# Editing a nanobody against a bacterial B3/B4 domain protein

The target was a bacterial B3/B4 tRNA-binding domain-containing protein.

Target: MFQFDKNIENSNSGVKMGFLIMSRVSSANPYKEEETAEFISVLRNKFGRLDRKELKKLNPIGTYAAYYKKFGYSYPVLAQLESVVQGKKSLDAESALLQVMFISELDSMLLTAGHDLAELQLPLLLKSATGAESYQSISGKEVKTVNGDLMLCDSIGTISSILRGPDYRSRITASTSDVLFSTYAPPGIDESYIKAHLEKLESRIKALSPSATTKLLQVFITSNIPTG

Starting nanobody, numbered sequentially: QVQLVESGGGLVQAGASLRLSCAASGSIDSSKINYVGWYRQAPGKQRELVAAISSRRDTKNYADSVKGRFTISRDRAKNMVYLQMNSLKPEDTAVYYCNFRFWEVLEQETSWGQGTQVTVSS

Co-folded model of the target and the binder:
């Protein structure tokens, strides 16, 4: 169902991809204001005393920040964390699935995207982008990839890239019942940390949607590449 | 098993139009259809996507080389898929294959037709 492209195995040693696939996900109500306020309080206790320089010393924040900086970008999940902690951004989302994904992303600080599995043509392939690829982003706008960025493709085309984000074609909607979550992990992020993140995400979804069943929870690591 | 039969190919001049049809028959669970589409294969080249339509959202995707000239459509009641090909170019010369893609979460099955030849002369 998933492969690393050969160029990734040759040039991006230590890259990992985490996947969580769940079926029979039913619509559930988003968390109530009291529940989200409690989670925001947890985030403030965990991160609220730290400035941006101190936050960038924490794993995995520092690893993503370094990755984004190579391309002249900033890690957007760090900015989102800061905004939530400062009360400038809510945890509201269009659906319970998107809210849970956002909460889980802020809890672990691992870059996570969601896709409607029924809109994907497996297998998936992780590639290094050339910068010539185009896709419609989740905002609806056409975007081009960035040369050297990591991107995930299905048989139709690009479904996400780290710098440009997820696609519109496979976006989660109210009708989504089979979902794929993916976590990009540049080198330096432990497999066990990714797995724990996905297990927490799984648990949150099952709590909101008791009929949901897990079809895959797996971290893929580049094979045959020595660990240093 | 699903059987797919393409029709509507032929020899035409550059600038002409053709409409390809694909009839699907056999055991079809339409709730399991993920995508329907058209692929093509020119001599000495690999099979490539031309157009696809998602079953649940009716989202249409086109190869860059055919955008604005080709239109995919579907008649769900008749289990038919169509490809309207306008402003044909010699580069469009290929065998065109209809494709139904079925899935059950992690398992995806693909059915192909035998293909229909499209030849565009200059």
């Amino acid at each position: 169902m998933f492969q690393f492209d050969k160029n990734i195995e040759n040039s991006n040693s230590g890259v990992k991809m985490g996947f969580l696939i769940m079926s029979r996900v039913s619509s559930a109500n988003p968390y109530k204001e009291e529940e989200t306020a409690e989670f925001i309080s947890v985030l403030r206790n965990k991160f609220g005393r730290l400035d941006r320089k101190e936050l960038k010393k924490l794993n995995p924040i520092g690893t993503y920040a370094a990755y984004y900086k190579k391309f002249g970008y900033s890690y957007p999940v760090l900015a989102q964390l800061e905004s939530v902690v400062q009360g400038k951004k809510s945890l509201d989302a269009e659906s319970a699935l998107l809210q849970v994904m956002f909460i889980s992303e802020l809890d672990s600080m691992l870059l996570t995207a969601g896709h409607d599995l029924a809109e994907l043509q497996l297998p998936l392939l992780l590639k290094s982008a050339t910068g010539a690829e185009s896709y419609q982003s989740i905002s609806g706008k056409e975007v081009k990839t960035v040369n050297g960025d990591l991107m995930l493709c299905d048989s139709i085309g690009t479904i996400s890239s780290i710098l440009r984000g997820p696609d519109y074609r496979s976006r989660i909607t109210a009708s989504t019942s089979d979902v794929l979550f993916s976590t990009y992990a540049p080198p330096g992020i432990d497999e066990s940390y990714i797995k724990a993140h996905l297990e927490k995400l799984e648990s949150r979804i099952k709590a909101l949607s008791p009929s949901a069943t897990t079809k895959l929870l797996q971290v893929f690591i580049t094979s045959n590449i020595p660990t240093g | 098993q699903v059987q797919l039969v393409e029709s509507g190919g032929g020899l035409v001049q550059a600038g002409a139009s053709l409409r390809l049809s694909c009839a699907a028959s056999g055991s079809i669970d339409s709730s399991k259809i993920n995508y329907v589409g058209w692929y093509r294969q020119a001599p000495g080249k690999q099979r490539e996507l031309v157009a696809a339509i998602s079953s649940r959202r009716d989202t249409k995707n086109y190869a860059d080389s055919v955008k604005g000239r080709f239109t995919i459509s579907r008649d769900r009641a008749k289990n038919m898929v169509y490809l309207q090909m306008n402003s044909l170019k010699p580069e469009d010369t290929a065998v065109y294959y209809c494709n139904f893609r079925f899935w059950e979460v992690l398992e995806q099955e693909t059915s192909w037709g035998q293909g229909t030849q499209v030849t565009v002369s200059s």

All structures and binding outcomes here were computed, not measured.

## R56K and L106I

Binder R56, in CDR2, rested against target A118, and L106, in CDR3, against target I21. The edits were predicted to favour the interaction, making this candidate the incumbent. Both contacts survived, and K56 also reached target S175, hydrogen-bonding to its backbone. That bond may have helped, although neither edit was tested alone.

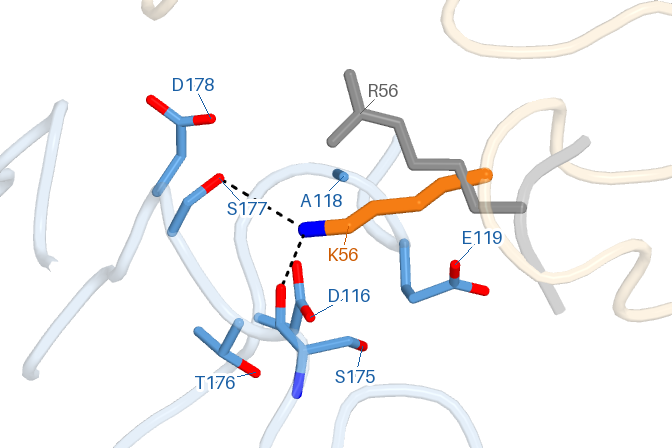
R56K near target A118 and S175, with the old side chain gray, the new one orange and target residues blue. These views use one predicted model apiece and draw its polar contacts as dashes; the text follows the consensus of the predictions, so the two can differ.

## W103K and Q108E

In CDR3, W103 lay against target L117, A118 and D178, while Q108 touched target L122 and bonded to its backbone. Compared with the incumbent, the pair gave much looser predicted binding. No reliable pose emerged, leaving the cause unclear.

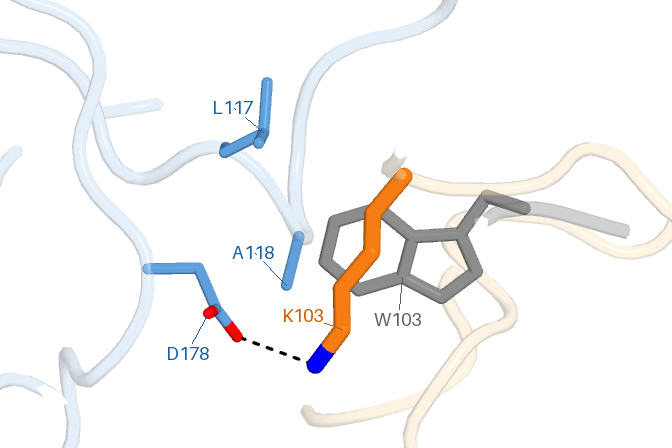
W103K beside target L117, A118 and D178.

## W103K, Q108E and E109T

The same two interface residues were edited alongside E109, which had no lasting target contact. The modelled complex was stabilized, and all three edits were carried forward. K103 touched target L117 and hydrogen-bonded to the L117 and L120 backbone, whose carbonyls suit an ammonium group. E108 kept its hold on target L122.

Only E109T separated this candidate from the previous one, yet T109 made no steady contact either. Removing a negative charge beside E108 perhaps helped the loop settle.

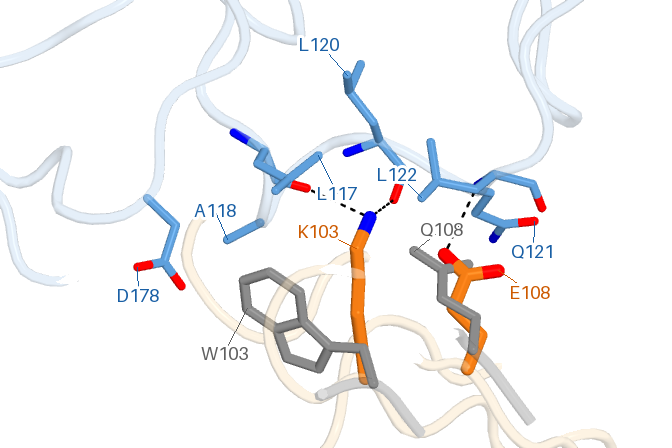
W103K and Q108E near target L117, L120 and L122.

## N34Q, D58G and E108Q

N34, in CDR1, bonded to the backbone of target A118 and L120, and E108 to that of L122; D58 had no steady partner. The predicted outcome was a strongly destabilized complex, with no dependable pose. A longer amide at 34 or a looser CDR2 might have been responsible.

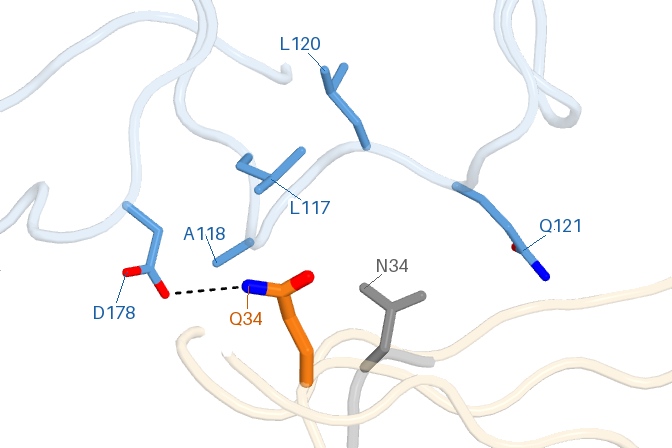
N34Q near target A118, L120 and Q121.

## K56R and T110D

K56 now paired with target D116 and contacted S175, whereas T110 had no regular partner. Relative to the incumbent, the edits strengthened the predicted association, and both were kept. R56 merely touched target A118, and D110 stayed unengaged. Elsewhere, binder N34, K103 and V105 gained contacts with target Q121, A118 and D178, respectively, while two backbone bonds disappeared. The contacts offered no clear explanation for the improvement.

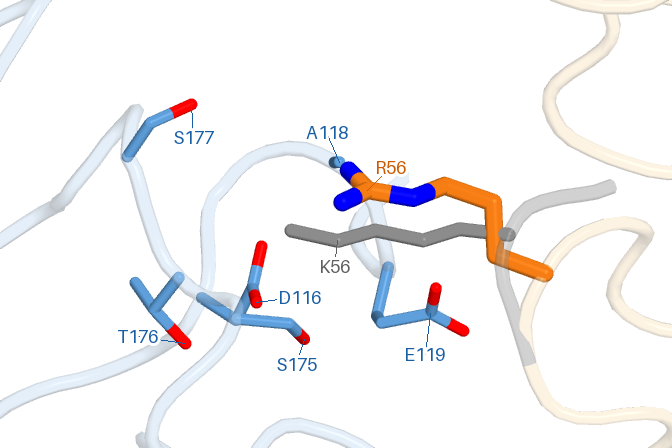
K56R near target D116, A118 and S175.

## N34S, Y35K and I106L

N34 bonded to target A118, L120 and Q121. Y35 covered target E119, Q121 and I156 and bonded to R169 and the E119 backbone, while I106 met target I21, L122 and K215. Under this variant, the interaction was predicted to be strongly disfavoured. S34 only grazed target Q121, K35 retained just Q121, and L106 just I21. Serine was probably too short, and lysine a poor substitute for a broad ring.

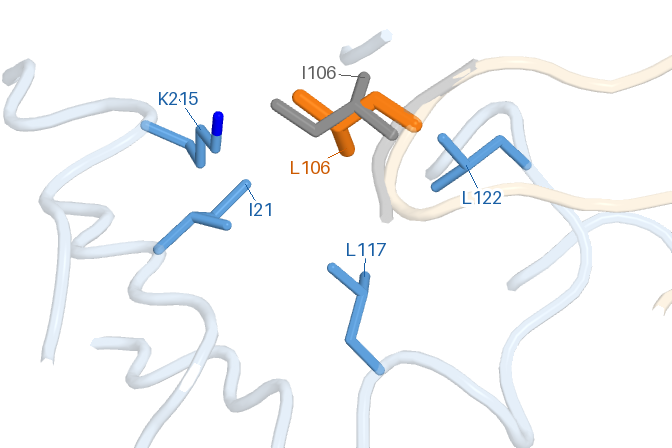
I106L among target I21, L122 and K215.

## S54T, R101T and I106L

S54 hydrogen-bonded to target E119, R101 lay along and bonded to target Q121, and I106 touched its three partners. Predicted binding was far looser than the incumbent's. T54 preserved its bond, but T101 hardly reached Q121 and L106 touched only I21. These losses plausibly outweighed new salt bridges from binder R56 to target D116 and E119.

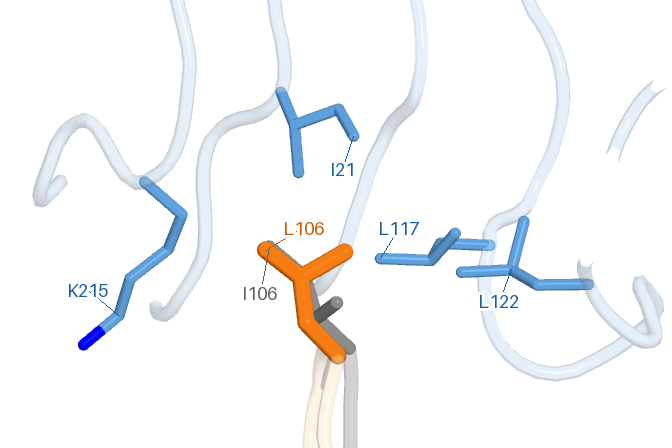
I106L beside target I21, L117, L122 and K215.

## R56Y and N61I

These CDR2 residues rested on target A118 and I156, respectively. When the edits were modelled, the complex was greatly destabilized and had no trustworthy pose. Losing a positive charge near acidic target D116 and E119 may have contributed.

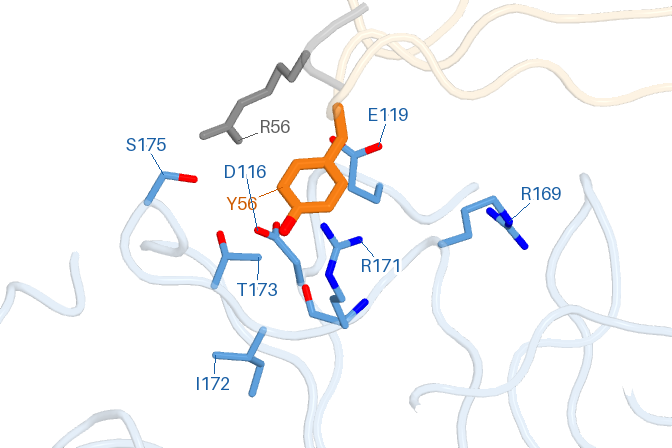
R56Y overlaid on the earlier design's pose, near target D116, E119 and R171.

## N34Q, K103M and E108P

N34 bonded to target A118, L120 and Q121, K103 to the L120 backbone, and E108 to the L122 backbone. The computed outcome was severe destabilization. Q34 added a backbone bond to target L117 but lost Q121, M103 touched only L122, and P108 disengaged. Methionine has no ammonium group and proline no backbone NH, so lost hydrogen bonding was a likely cause.

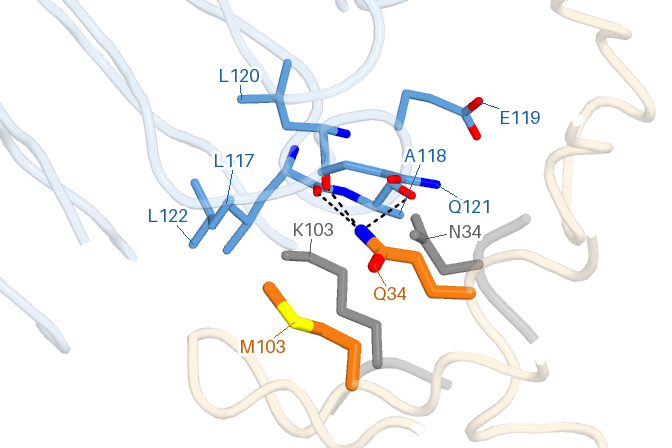
N34Q and K103M along target residues L117 to L122.

## Y35N, T59R and K103M

Y35 spanned target E119, Q121, I156 and R169; T59 also touched R169, and K103 met L117, A118 and L120. These edits greatly weakened the predicted association, and no convincing pose remained. Losing the ring, losing the lysine or placing arginine beside target R169 could each have hurt.

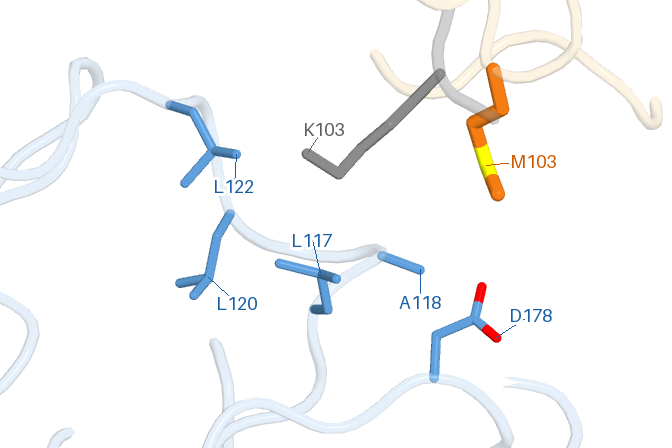
K103M overlaid on the earlier design's pose, near target L117, A118 and L120.

## R56Y, K103Y and I106L

R56 and K103 both touched target A118, K103 also met L117 and L120, and I106 contacted I21, L122 and K215. The interaction was predicted to be heavily disfavoured, and the pose was uncertain. Bulk alone seemed an unlikely explanation at 103, where tryptophan had once fitted; removing two positive charges may have mattered more.

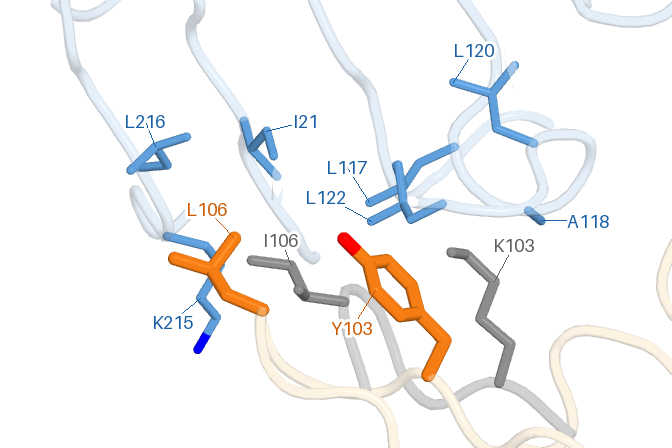
K103Y and I106L near target I21, L117, L120 and L122.

## R56Y and R101Y

The two arginines contacted target A118 and Q121, respectively. Against the incumbent, the tyrosines produced much looser computed binding, without a settled pose. Every candidate containing Y56 had now fared badly, which cast suspicion on it, although it always came with other edits.

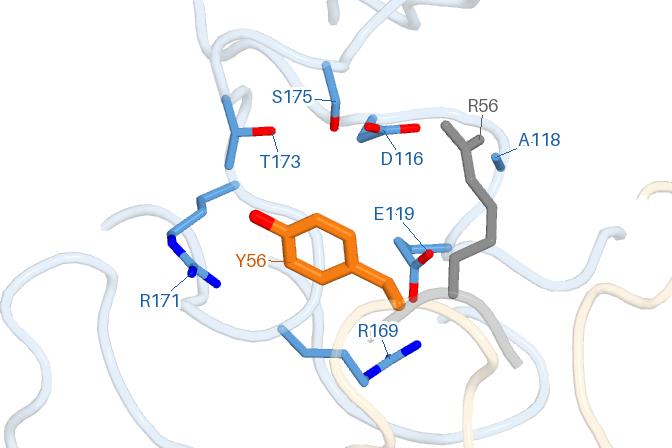
R56Y overlaid on the earlier design's pose, near target D116, A118 and E119.

## Y35H and I106L

Y35 bonded to target R169 and the E119 backbone and lay across E119, Q121 and I156; I106 touched target I21, L122 and K215. The modelled complex was sharply destabilized. H35 kept the packing and bonded to Q121 but lost both original hydrogen bonds, while L106 again retained only I21. Histidine's shorter reach may have been costly, and new salt bridges from binder R56 did not compensate.

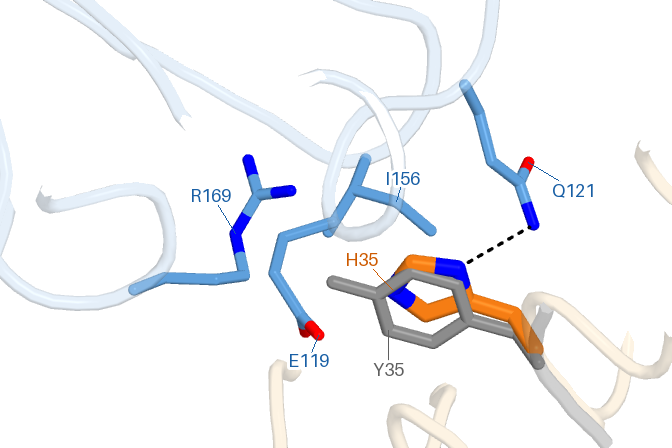
Y35H among target E119, Q121, I156 and R169.

## N34Y and I106M

N34 bonded to target A118, L120 and Q121, and I106 sat against target I21, L122 and K215. The predicted outcome was a far less stable complex, lacking a credible pose. A ring probably could not reproduce the small amide's backbone bonds, though methionine's share was unknown.

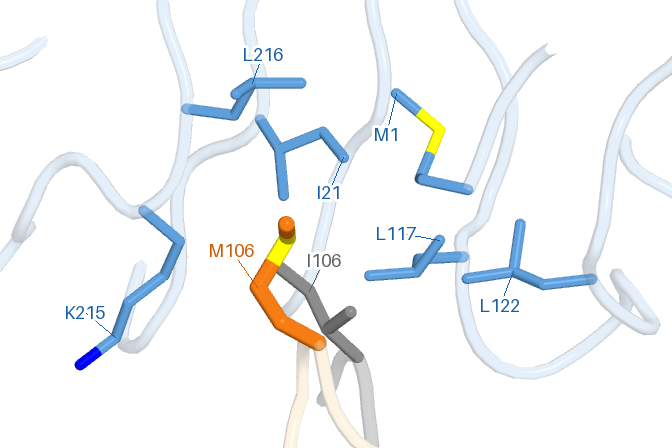
I106M near target I21, L122 and K215.

## T59D, R101N and V105W

T59 touched target R169, R101 engaged Q121, and V105 lay against S23 and D178. Relative to the incumbent, the predicted association weakened greatly. With no reliable pose, crowding by tryptophan and insufficient reach at 101 remained conjectures.

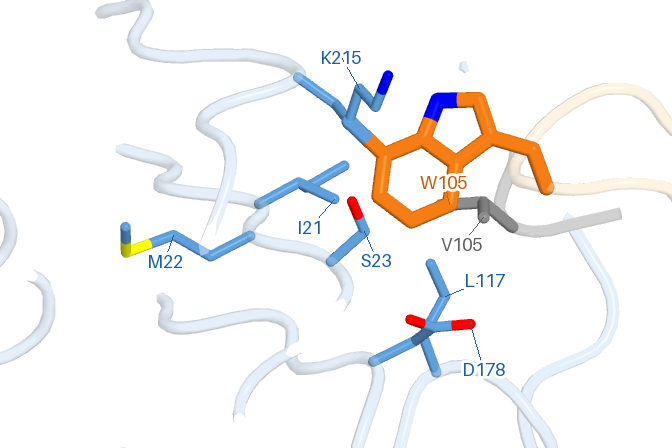
V105W near target S23, D178 and K215.

## S54R, I106V and E108Q

S54 bonded to target E119, while I106 and E108 both touched target L122, among other residues. Under this variant, the interaction was predicted to be strongly disfavoured, with no well-defined pose. Arginine may have been too large for the serine's place, even beside an acidic partner.

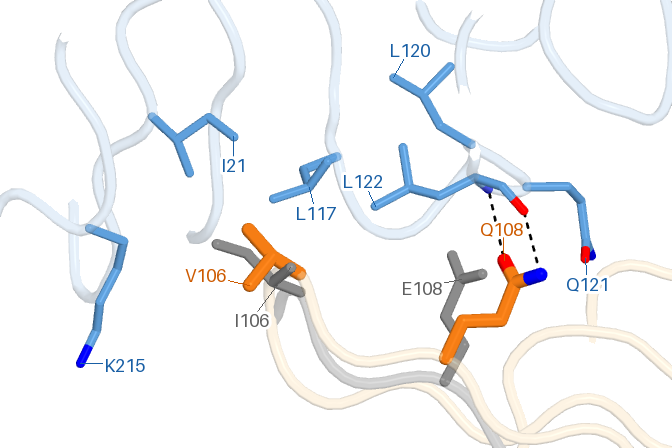
E108Q and I106V near target I21, Q121 and L122.

## The resulting design

The best design was the incumbent established by K56R and T110D. It differed from the start by W103K, L106I, Q108E, E109T and T110D, and had far better predicted binding and a confidently modelled interface.

Final nanobody: QVQLVESGGGLVQAGASLRLSCAASGSIDSSKINYVGWYRQAPGKQRELVAAISSRRDTKNYADSVKGRFTISRDRAKNMVYLQMNSLKPEDTAVYYCNFRFKEVIEETDSWGQGTQVTVSS

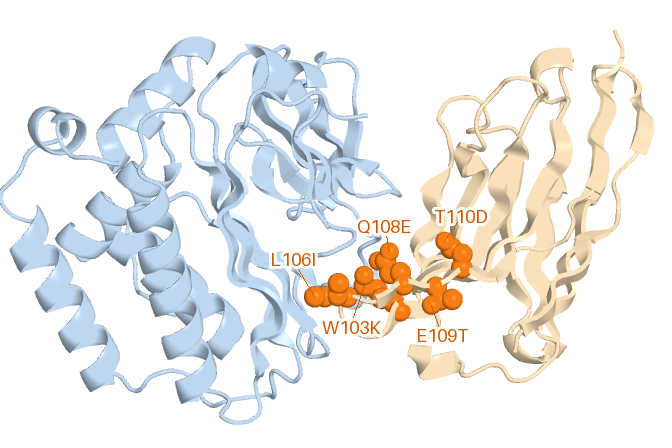
The final complex, with the target pale blue, the binder pale orange and side chains that differ from the start as orange spheres.

## What the predictions favoured

The interface centred on target residues D116 to L122. The predictions favoured hydrogen bonding to their backbone through a short amide at binder 34, lysine at 103 and residue 108. Tyrosine suited 35, spanning target E119, Q121, I156 and R169, and a long polar arginine suited 101, beside target Q121.

Target D116 and E119 were met by binder R57, which was never edited, with a small hydroxyl at 54 and a basic residue nearby at 56. Compact, branched V105 and I106 covered target S23 and D178, and I21, L122 and K215, respectively. K103 and E108 were favoured together only alongside T109, showing that a residue without target contacts could matter.

The predictions argued against replacing N34, Y35, R101 or K103, and against tyrosine at 56, proline at 108 and bulky residues at 54 or 105. Because these edits came in groups, each warning remained an inference.